# Maturing a Nanobody Against an Archaeal RelE/StbE Toxin, One Design at a Time

The surface covered here is a mostly helical face of the target, bordered by a strand and a loop. It mixes greasy patches with charged side chains. The target is a type II toxin-antitoxin system mRNA interferase toxin of the RelE/StbE family, from Archaea; toxins of this family cut messenger RNA.

Target sequence: MMNWEISVTEEFSKQFKKHRKDGEFVKALDRKIERLKENPHSVGDRLSGNLHGYKSTRITGKLRLIFKIVLDKNEVQLTAIDHRKFDYDRFNFT

Starting nanobody: QVQLVESGGGLVQAGGSLRLSCAASGSPLILYDAGWYRQAPGKQRELVAAIDVADDITYADSVKGRFTLSRDNAKNTVYLQMNSLKPEDTAVYYCNVRSLRSYWGQGTQVTVSS

Modelled complex:
């Protein structure tokens, strides 16, 4: 079973700091990260439009993890945490 | 998944200093609680210092004021600066990184002679 490396972006880090004192959020995110390390293709749903190539999965409540699978690096990049009603036009992932 | 490489241990005279490093790979340390434990022969492993995901630091009473824990997220490394070392600080020091799972280093020996 292939283990995927994890990386984070500046946007993810900013959003994570807003929620990191919420124990239920941290535990739920940890569970998703463990699944991403094992098989990121089996987690969440593909996004479309400006976020084509990204995926999202629920963390808790209305909060979702936005991530990208970087095949050539065997890596999952955690790019953002945002509300369920995600407005793709307000994020510029590069 | 998370691999930990400890360094900085060794032999030092009482009153001296050492800096332990724990370099992590496989995942960013910002996502984890991290810290140092130690175990002397015949004793239970005990917490020395830990930093949680909220950046709150806890020290064992026996090391407060002498040891300083820090984390460098850019280098993905946790440090333990140990000052005013005493013979009773002699132990194997283990790096620990934790979320729902715990990851441990192999340990680094610290020996403080009089």
């Amino acid at each position: 079973m292939m283990n995927w490396e994890i990386s984070v972006t500046e946007e993810f880090s900013k959003q994570f700091k807003k929620h990191r004192k919420d124990g239920e959020f941290v535990k739920a995110l940890d569970r998703k990260i463990e699944r991403l390390k094992e098989n990121p293709h089996s987690v969440g749903d593909r996004l479309s439009g400006n976020l084509h190539g990204y995926k999202s999965t629920r963390i808790t409540g209305k909060l979702r993890l936005i991530f990208k699978i970087v095949l050539d690096k065997n890596e999952v990049q955690l790019t953002a945490i945002d509300h369920r009603k995600f407005d793709y036009d307000r994020f510029n992932f590069t | 998944q998370v691999q930990l490489v400890e360094s900085g241990g060794g032999l030092v005279q009482a009153g001296g200093s050492l800096r332990l490093s724990c370099a992590a790979s496989g995942s960013p340390l910002i996502l984890y609680d991290a810290g140092w434990y130690r175990q002397a022969p015949g004793k239970q492993r005990e917490l020395v210092a830990a930093i949680d995901v909220a950046d709150d630091i806890t020290y064992a009473d026996s090391v407060k004021g002498r040891f300083t824990l820090s984390r460098d997220n850019a280098k993905n490394t946790v440090y333990l600066q140990m000052n005013s070392l005493k013979p009773e600080d002699t132990a194997v020091y283990y790096c620990n990184v934790r979320s729902l799972r715990s990851y441990w280093g192999q340990g680094t020996q610290v020996t403080v002679s009089s």

On the target, Ile6, Ser7 and Val8 lie in a strand, while Phe12, Phe16, Val26, Asp30, Ile33, Glu34 and Lys37 lie in helices. Arg20 and Lys21 sit in a loop. The starting nanobody meets the strand and nearby helix with its first binding loop (CDR1), the Arg20 region with CDR2, and Asp30 to Glu34 with CDR3. Residues are numbered sequentially along each chain.

No binding was measured for this document: every structure and every effect described is a computed prediction.

Each design below changed the template, meaning the best design so far. A substitution was carried forward only when its design became the new template.

## 1. Design S27W/L31V/R101I

Two substitutions fell in CDR1 and one in CDR3. In the template, Ser27 made only slight contact with target Ile6 and Lys37, Leu31 packed against Phe12, Phe16 and Ile33, and Arg101 formed a salt bridge with Glu34.

This design was expected to be a far weaker binder, so the template stayed. None of the three new side chains could be placed reliably. Replacing Arg101 with neutral Ile removed the charge that paired with Glu34, a likely handicap, but the three effects cannot be separated.

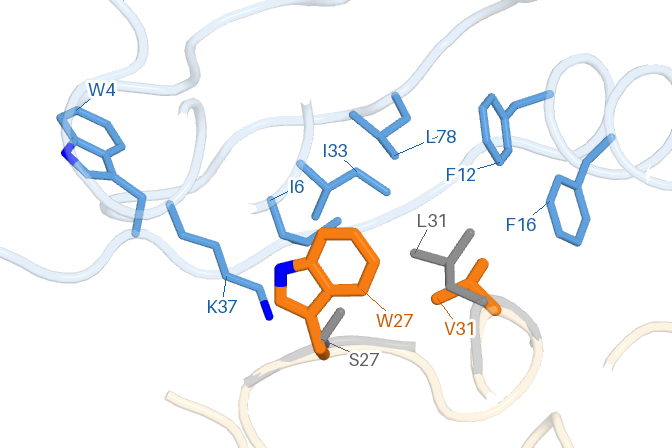
S27W and L31V near target Ile6, Phe12, Phe16, Ile33 and Lys37, with old side chains gray, new ones orange and target residues blue. In every panel, a dashed line is a polar contact in that particular model; the discussion ignores those that don't recur across predictions.

## 2. Design A54L

Ala54 in CDR2 packed its small side chain against target Lys21. Leu is also nonpolar but considerably larger.

Predicted affinity was lower, and Ala54 was kept. The model gave no dependable position for Leu54, so its contacts are unknown. The extra bulk may have been hard to fit beside Lys21.

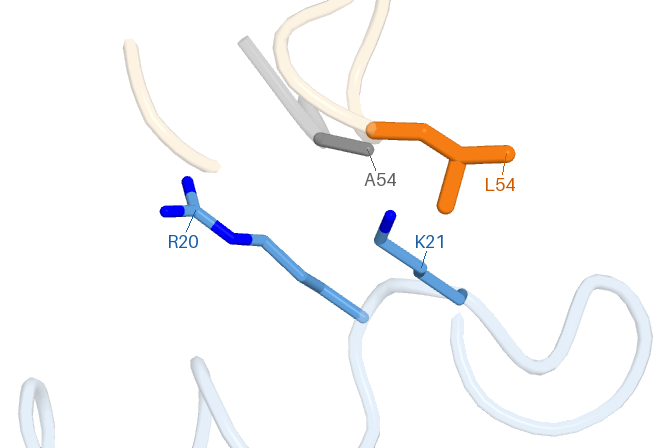
A54L in CDR2, shown with target Arg20 and Lys21.

## 3. Design L100H

In CDR3, Leu100 packed against target Asp30 and Arg31. His introduced a polar ring in place of a greasy side chain.

The design ranked level with the template, which was retained. His100 packed against Lys27 and Asp30 and hydrogen-bonded to Asp30, while the salt bridge from the binder's Arg101 to Glu34 disappeared. The new polar contact may have offset the lost one.

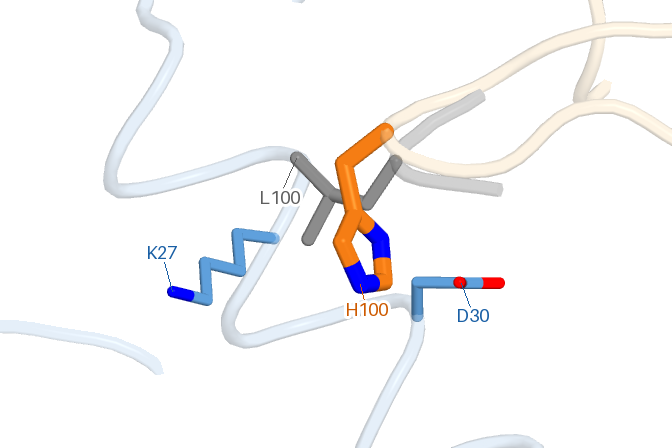
L100H in CDR3, shown with target Lys27 and Asp30.

## 4. Design D33T

Asp33 lies in CDR1 but had no steady contact with the target. Thr removed its negative charge and kept a small polar side chain.

D33T was expected to be a stronger binder and became the new template. Thr33 made no steady contact either. Elsewhere, the binder's Ile30 lost its firm packing on Phe16, and its framework Arg71 came close to target Arg20, a like charge. The contacts do not explain the gain.

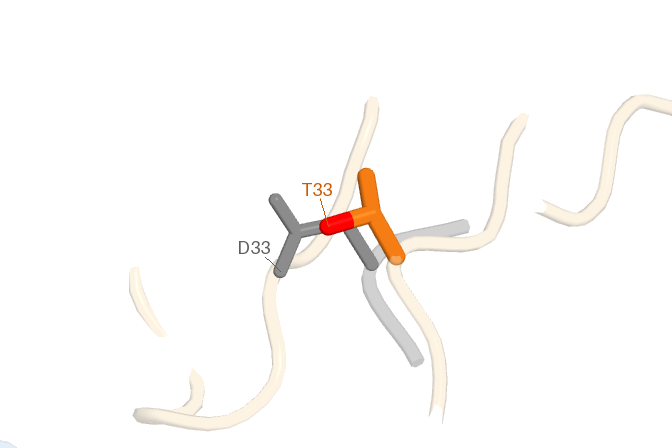
D33T in CDR1, where no target residue is close enough to be drawn.

## 5. Design Y32W

Tyr32 in CDR1 hydrogen-bonded to target Lys37. Trp is a larger aromatic residue.

The prediction was a far weaker binder, and Tyr32 stayed. Trp32 only grazed Lys37, without the hydrogen bond. Losing that polar partnership is a plausible cause, since aromatic character alone did not preserve the ranking.

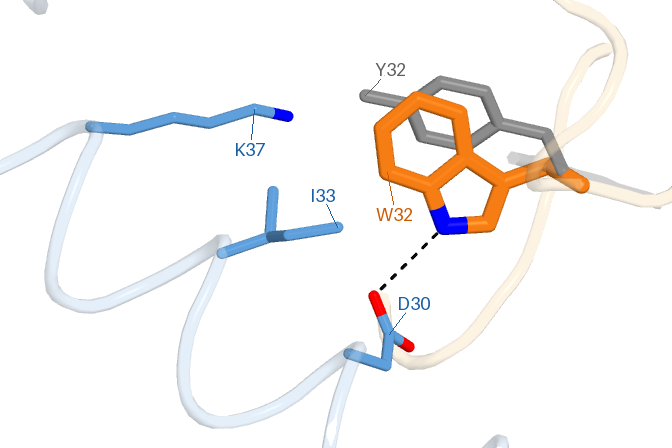
Y32W in CDR1, shown with target Asp30, Ile33 and Lys37.

## 6. Design L31S/V53I/L100H

This design altered all three binding loops. Leu31 packed against target Phe12 and Ile33, Val53 in CDR2 against Val26, and Leu100 against Asp30 and Arg31.

It ranked far worse, and the template was unchanged. None of the new side chains had a trustworthy placement. Small, polar Ser31 probably suits the greasy Phe12 and Ile33 poorly, but the combination does not show how much each substitution contributed.

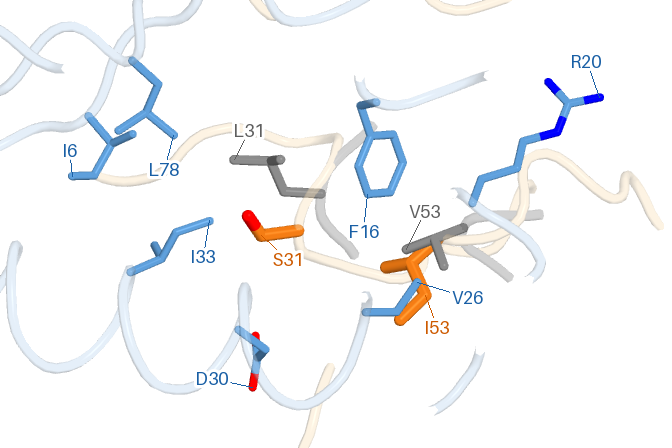
L31S and V53I, shown with target residues including Phe16, Val26 and Ile33.

## 7. Design I30M/D52N/D55E

Ile30 in CDR1 touched target Val8, Ser13 and Phe16 only lightly. In CDR2, Asp52 had no steady contact and Asp55 formed a salt bridge with Arg20.

Predicted affinity was higher, and all three substitutions entered the template. Met30 packed against Ser13 and Phe16; Glu55 kept the salt bridge and also packed against Arg20. Asn52 still had no steady contact, and the binder's Arg71 no longer sat near Arg20. The longer side chains at 30 and 55 may have helped, though their shares are unresolved.

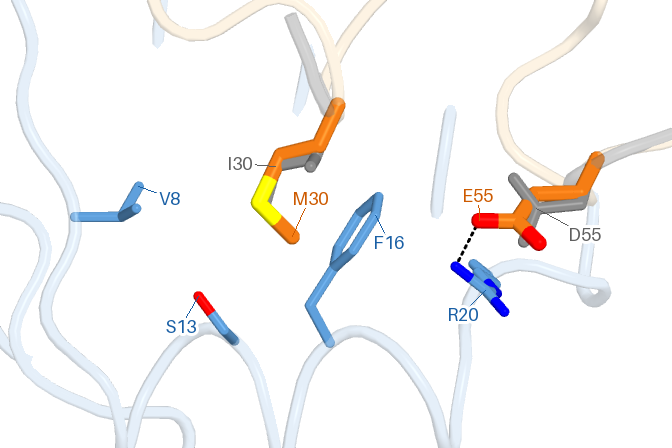
I30M and D55E, shown with target Val8, Ser13, Phe16 and Arg20.

## 8. Design R101N

By this stage Arg101 in CDR3 had only slight contact with target Glu34. Asn is shorter and uncharged, but can still hydrogen-bond.

The predicted ranking hardly moved, so Arg101 remained. Asn101 hydrogen-bonded to Glu34, while a hydrogen bond between the binder's Ser99 and target Asp30 was lost. One polar contact may have compensated for the other.

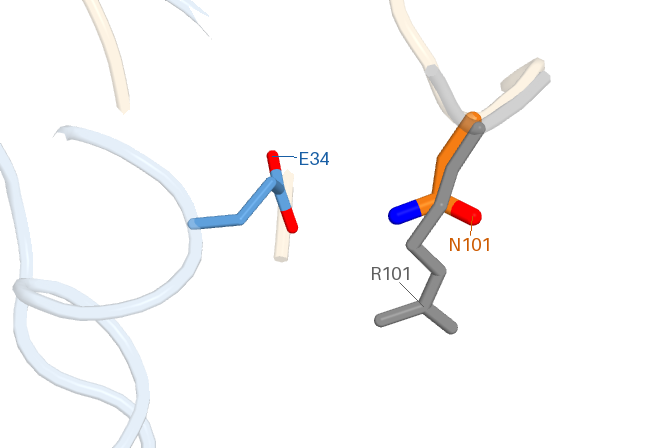
R101N in CDR3, shown with target Glu34.

## 9. Design P28L

Pro28 in CDR1 packed against the target strand at Ile6, Ser7 and Val8. Leu is also nonpolar, but more flexible.

This variant was expected to bind far more weakly and was not carried forward. Leu28 had no well-defined placement in the model. Greasiness alone seems insufficient here; Pro's compact, rigid shape may matter.

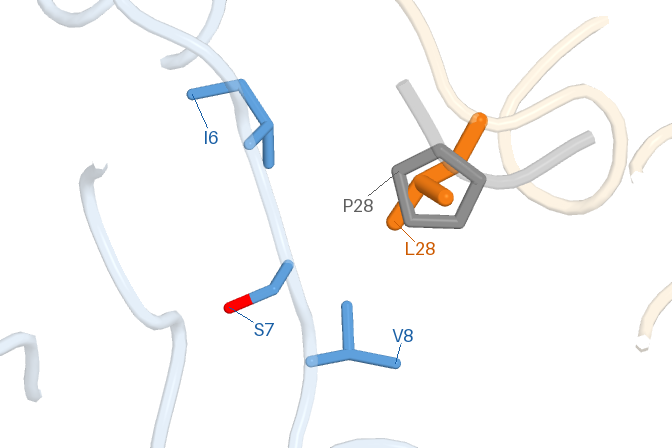
P28L in CDR1, shown with target Ile6, Ser7 and Val8.

## 10. Design G26R

Gly26, at the start of CDR1, had a backbone-to-backbone hydrogen bond with target Ile6. Arg added a long, positively charged side chain where there had been none.

G26R ranked better and became the template. The backbone hydrogen bond survived, and Arg26 also packed against Glu5, although the Ser99 hydrogen bond to Asp30 was lost. The added side-chain contact probably contributed.

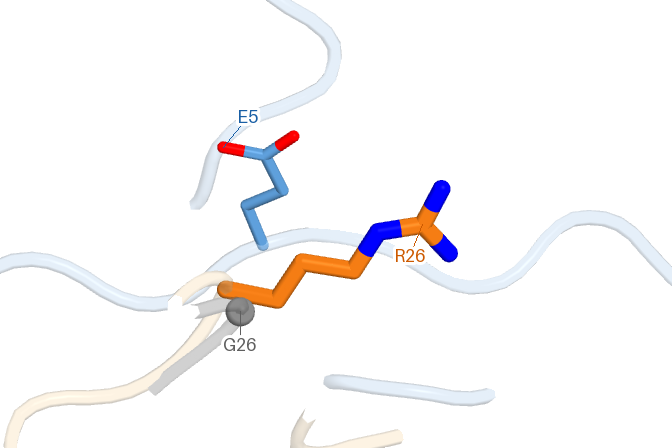
G26R in CDR1, shown with target Glu5.

## 11. Design P28T

Pro28 still packed against target Ile6, Ser7 and Val8. This time the replacement was Thr, which is small and polar.

The outcome was a far weaker predicted binder, leaving Pro28 in place. Thr28 packed against Val8 but no longer against Ile6 or Ser7. That reduced contact with the strand is the likeliest reason.

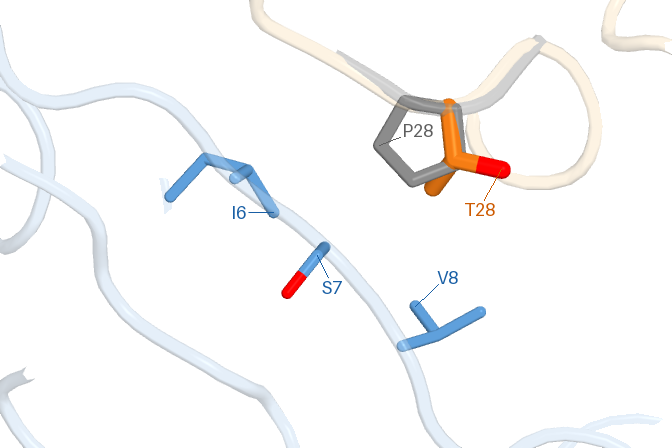
P28T in CDR1, shown with target Ile6, Ser7 and Val8.

## 12. Design E55M

Glu55 in CDR2 both packed against target Arg20 and formed a salt bridge with it. Met removed the charge but kept a long side chain.

No meaningful change in affinity was predicted, and Glu55 was retained. Met55 still packed against Arg20, without the salt bridge. Charge pairing therefore seems dispensable when Met fills this position.

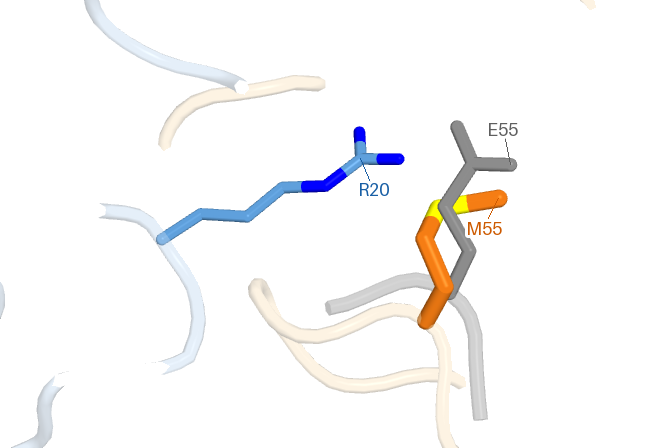
E55M in CDR2, shown with target Arg20.

## 13. Design M30Q

Met30 in CDR1 packed against target Ser13 and Phe16. Gln is similar in length but polar.

Predicted affinity was far lower, so Met30 stayed. Gln30 gained a hydrogen bond to Ser13 but lost the packing against both residues. A polar side chain is probably a poor match for greasy Phe16.

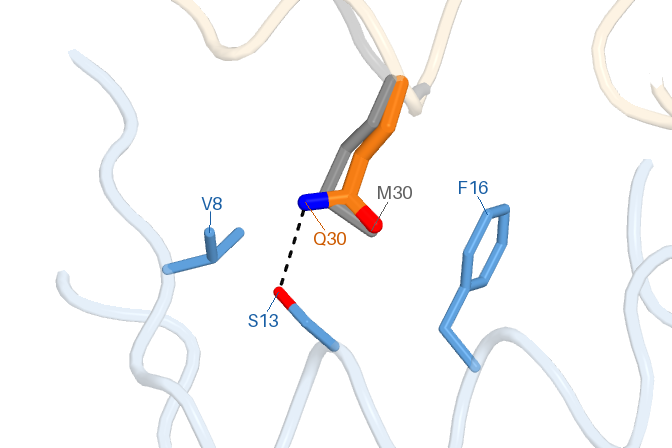
M30Q in CDR1, shown with target Val8, Ser13 and Phe16.

## 14. Design V53D

Val53 in CDR2 packed against target Val26, a contact between two greasy side chains. Asp put a negative charge there.

The template held its place, as V53D ranked far worse. The position of Asp53 could not be modelled with confidence. Burying a charge against Val26 would be unfavorable, which may account for the drop.

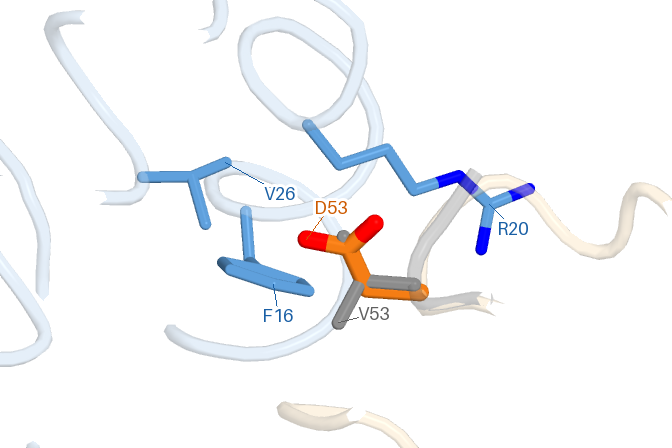
V53D in CDR2, shown with target Phe16, Arg20 and Val26.

## 15. Design E55Q

Glu55 again started with both packing and a salt bridge to target Arg20. Gln kept its length and polarity but not its charge.

E55Q was expected to be a weaker binder and was set aside. Gln55 still packed against Arg20. Elsewhere the binder gained an Arg26 salt bridge with Glu5 and hydrogen bonds to Asp30 from Ser99 and the backbone of Leu100. Given these gains, and Met's level ranking without a salt bridge, the contacts do not explain the decline.

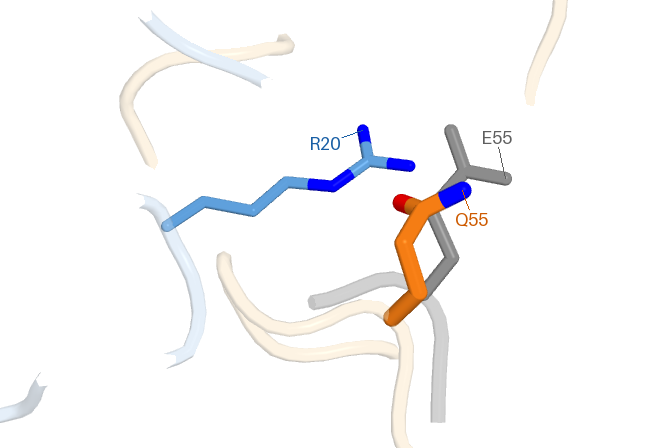
E55Q in CDR2, shown with target Arg20.

## 16. Design R26Y

Arg26 in CDR1 packed against target Glu5, and its backbone hydrogen-bonded to the backbone of Ile6. Tyr exchanged the positive charge for an aromatic ring.

The two versions were predicted to be about equal, and Arg26 was kept. Tyr26 reproduced both contacts. Packing against Glu5 thus seems not to depend on a positive charge.

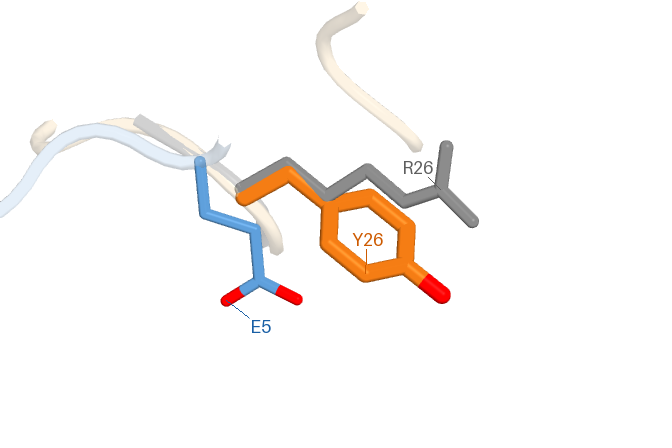
R26Y in CDR1, shown with target Glu5.

## 17. Design Y103W

Tyr103 in CDR3 had only glancing contact with target Glu34 and Lys37. Trp offered a larger aromatic surface.

Predicted affinity was essentially unchanged, so the template stayed. Trp103 touched the same two residues just as lightly, which fits the flat result.

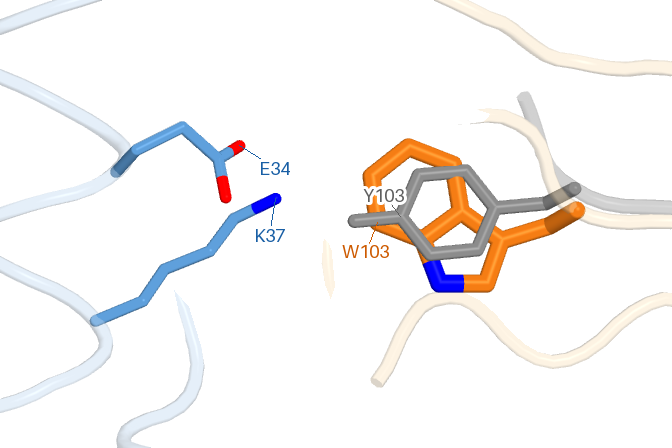
Y103W in CDR3, shown with target Glu34 and Lys37.

## 18. Design E55Y

At position 55, Glu's packing and salt bridge with target Arg20 were once more the reference. Tyr brought a bulky aromatic ring with no negative charge.

E55Y ranked worse, and Glu55 remained. Tyr55 packed against Arg20 but formed no salt bridge. As Met also lacked that bridge, its loss alone is not a sufficient explanation.

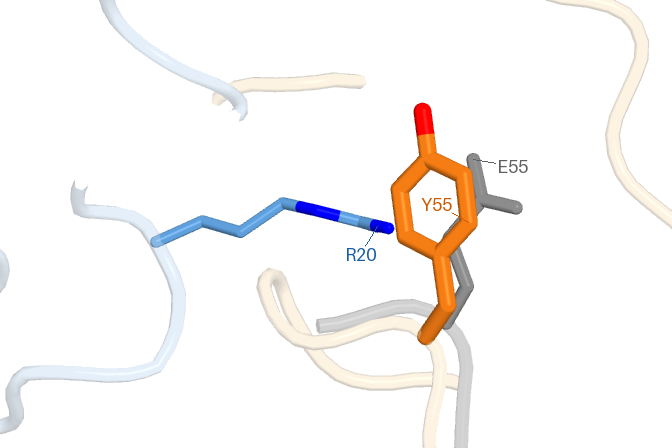
E55Y in CDR2, shown with target Arg20.

## 19. Design E55H

The same Glu55, packed against and salt-bridged to target Arg20, was replaced by His, a smaller polar ring.

A weaker binder was predicted, and the substitution was not adopted. His55 packed against Arg20 and hydrogen-bonded to it, while the binder's Arg26 gained a side-chain hydrogen bond to the backbone of Asn3. These contacts do not account for the lower ranking.

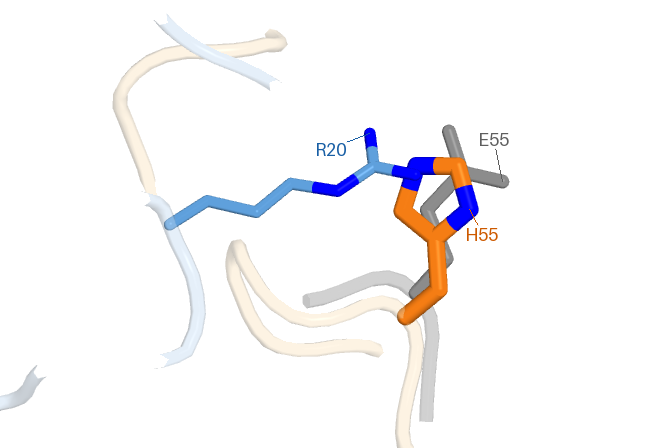
E55H in CDR2, shown with target Arg20.

## The overall best design

The overall best was design 10, which combined G26R/I30M/D33T/D52N/D55E. It ranked far better than the starting nanobody, and its interface was predicted with confidence.

Final nanobody: QVQLVESGGGLVQAGGSLRLSCAASRSPLMLYTAGWYRQAPGKQRELVAAINVAEDITYADSVKGRFTLSRDNAKNTVYLQMNSLKPEDTAVYYCNVRSLRSYWGQGTQVTVSS

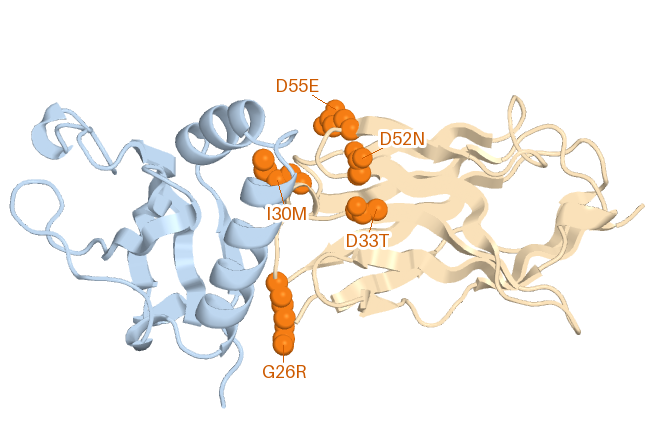
The whole final complex, with the target pale blue, the binder pale orange and the side chains that differ from the start shown as orange spheres.

## What this target wants from a binder

The predictions favor a CDR1 that meets the target's strand and neighboring helix closely. Pro28 stood out: both Leu and Thr ranked far worse. At position 30, a long, greasy side chain such as Met is favored beside Phe16, and polar Gln is best avoided. Leu31 suits the greasy Phe12, Phe16 and Ile33, though its replacements were tested only in combinations. Tyr32 is preferred over Trp near Lys37. At position 26, either Arg or Tyr can pack against Glu5.

In CDR2, the predictions favor a greasy Val53 against Val26 and advise against a charge there; Ile remains unresolved because it was tested only in combination. Small Ala54 is preferred to Leu beside Lys21. For position 55, near Arg20, Glu and Met are favored over Gln, Tyr and His, for reasons the contacts leave open.

CDR3 appears more tolerant. Single changes at Leu100, Arg101 and Tyr103 left the ranking about level, so none of those exact side chains looks essential. Finally, D33T is worth remembering: a residue without steady target contact can still shift the prediction.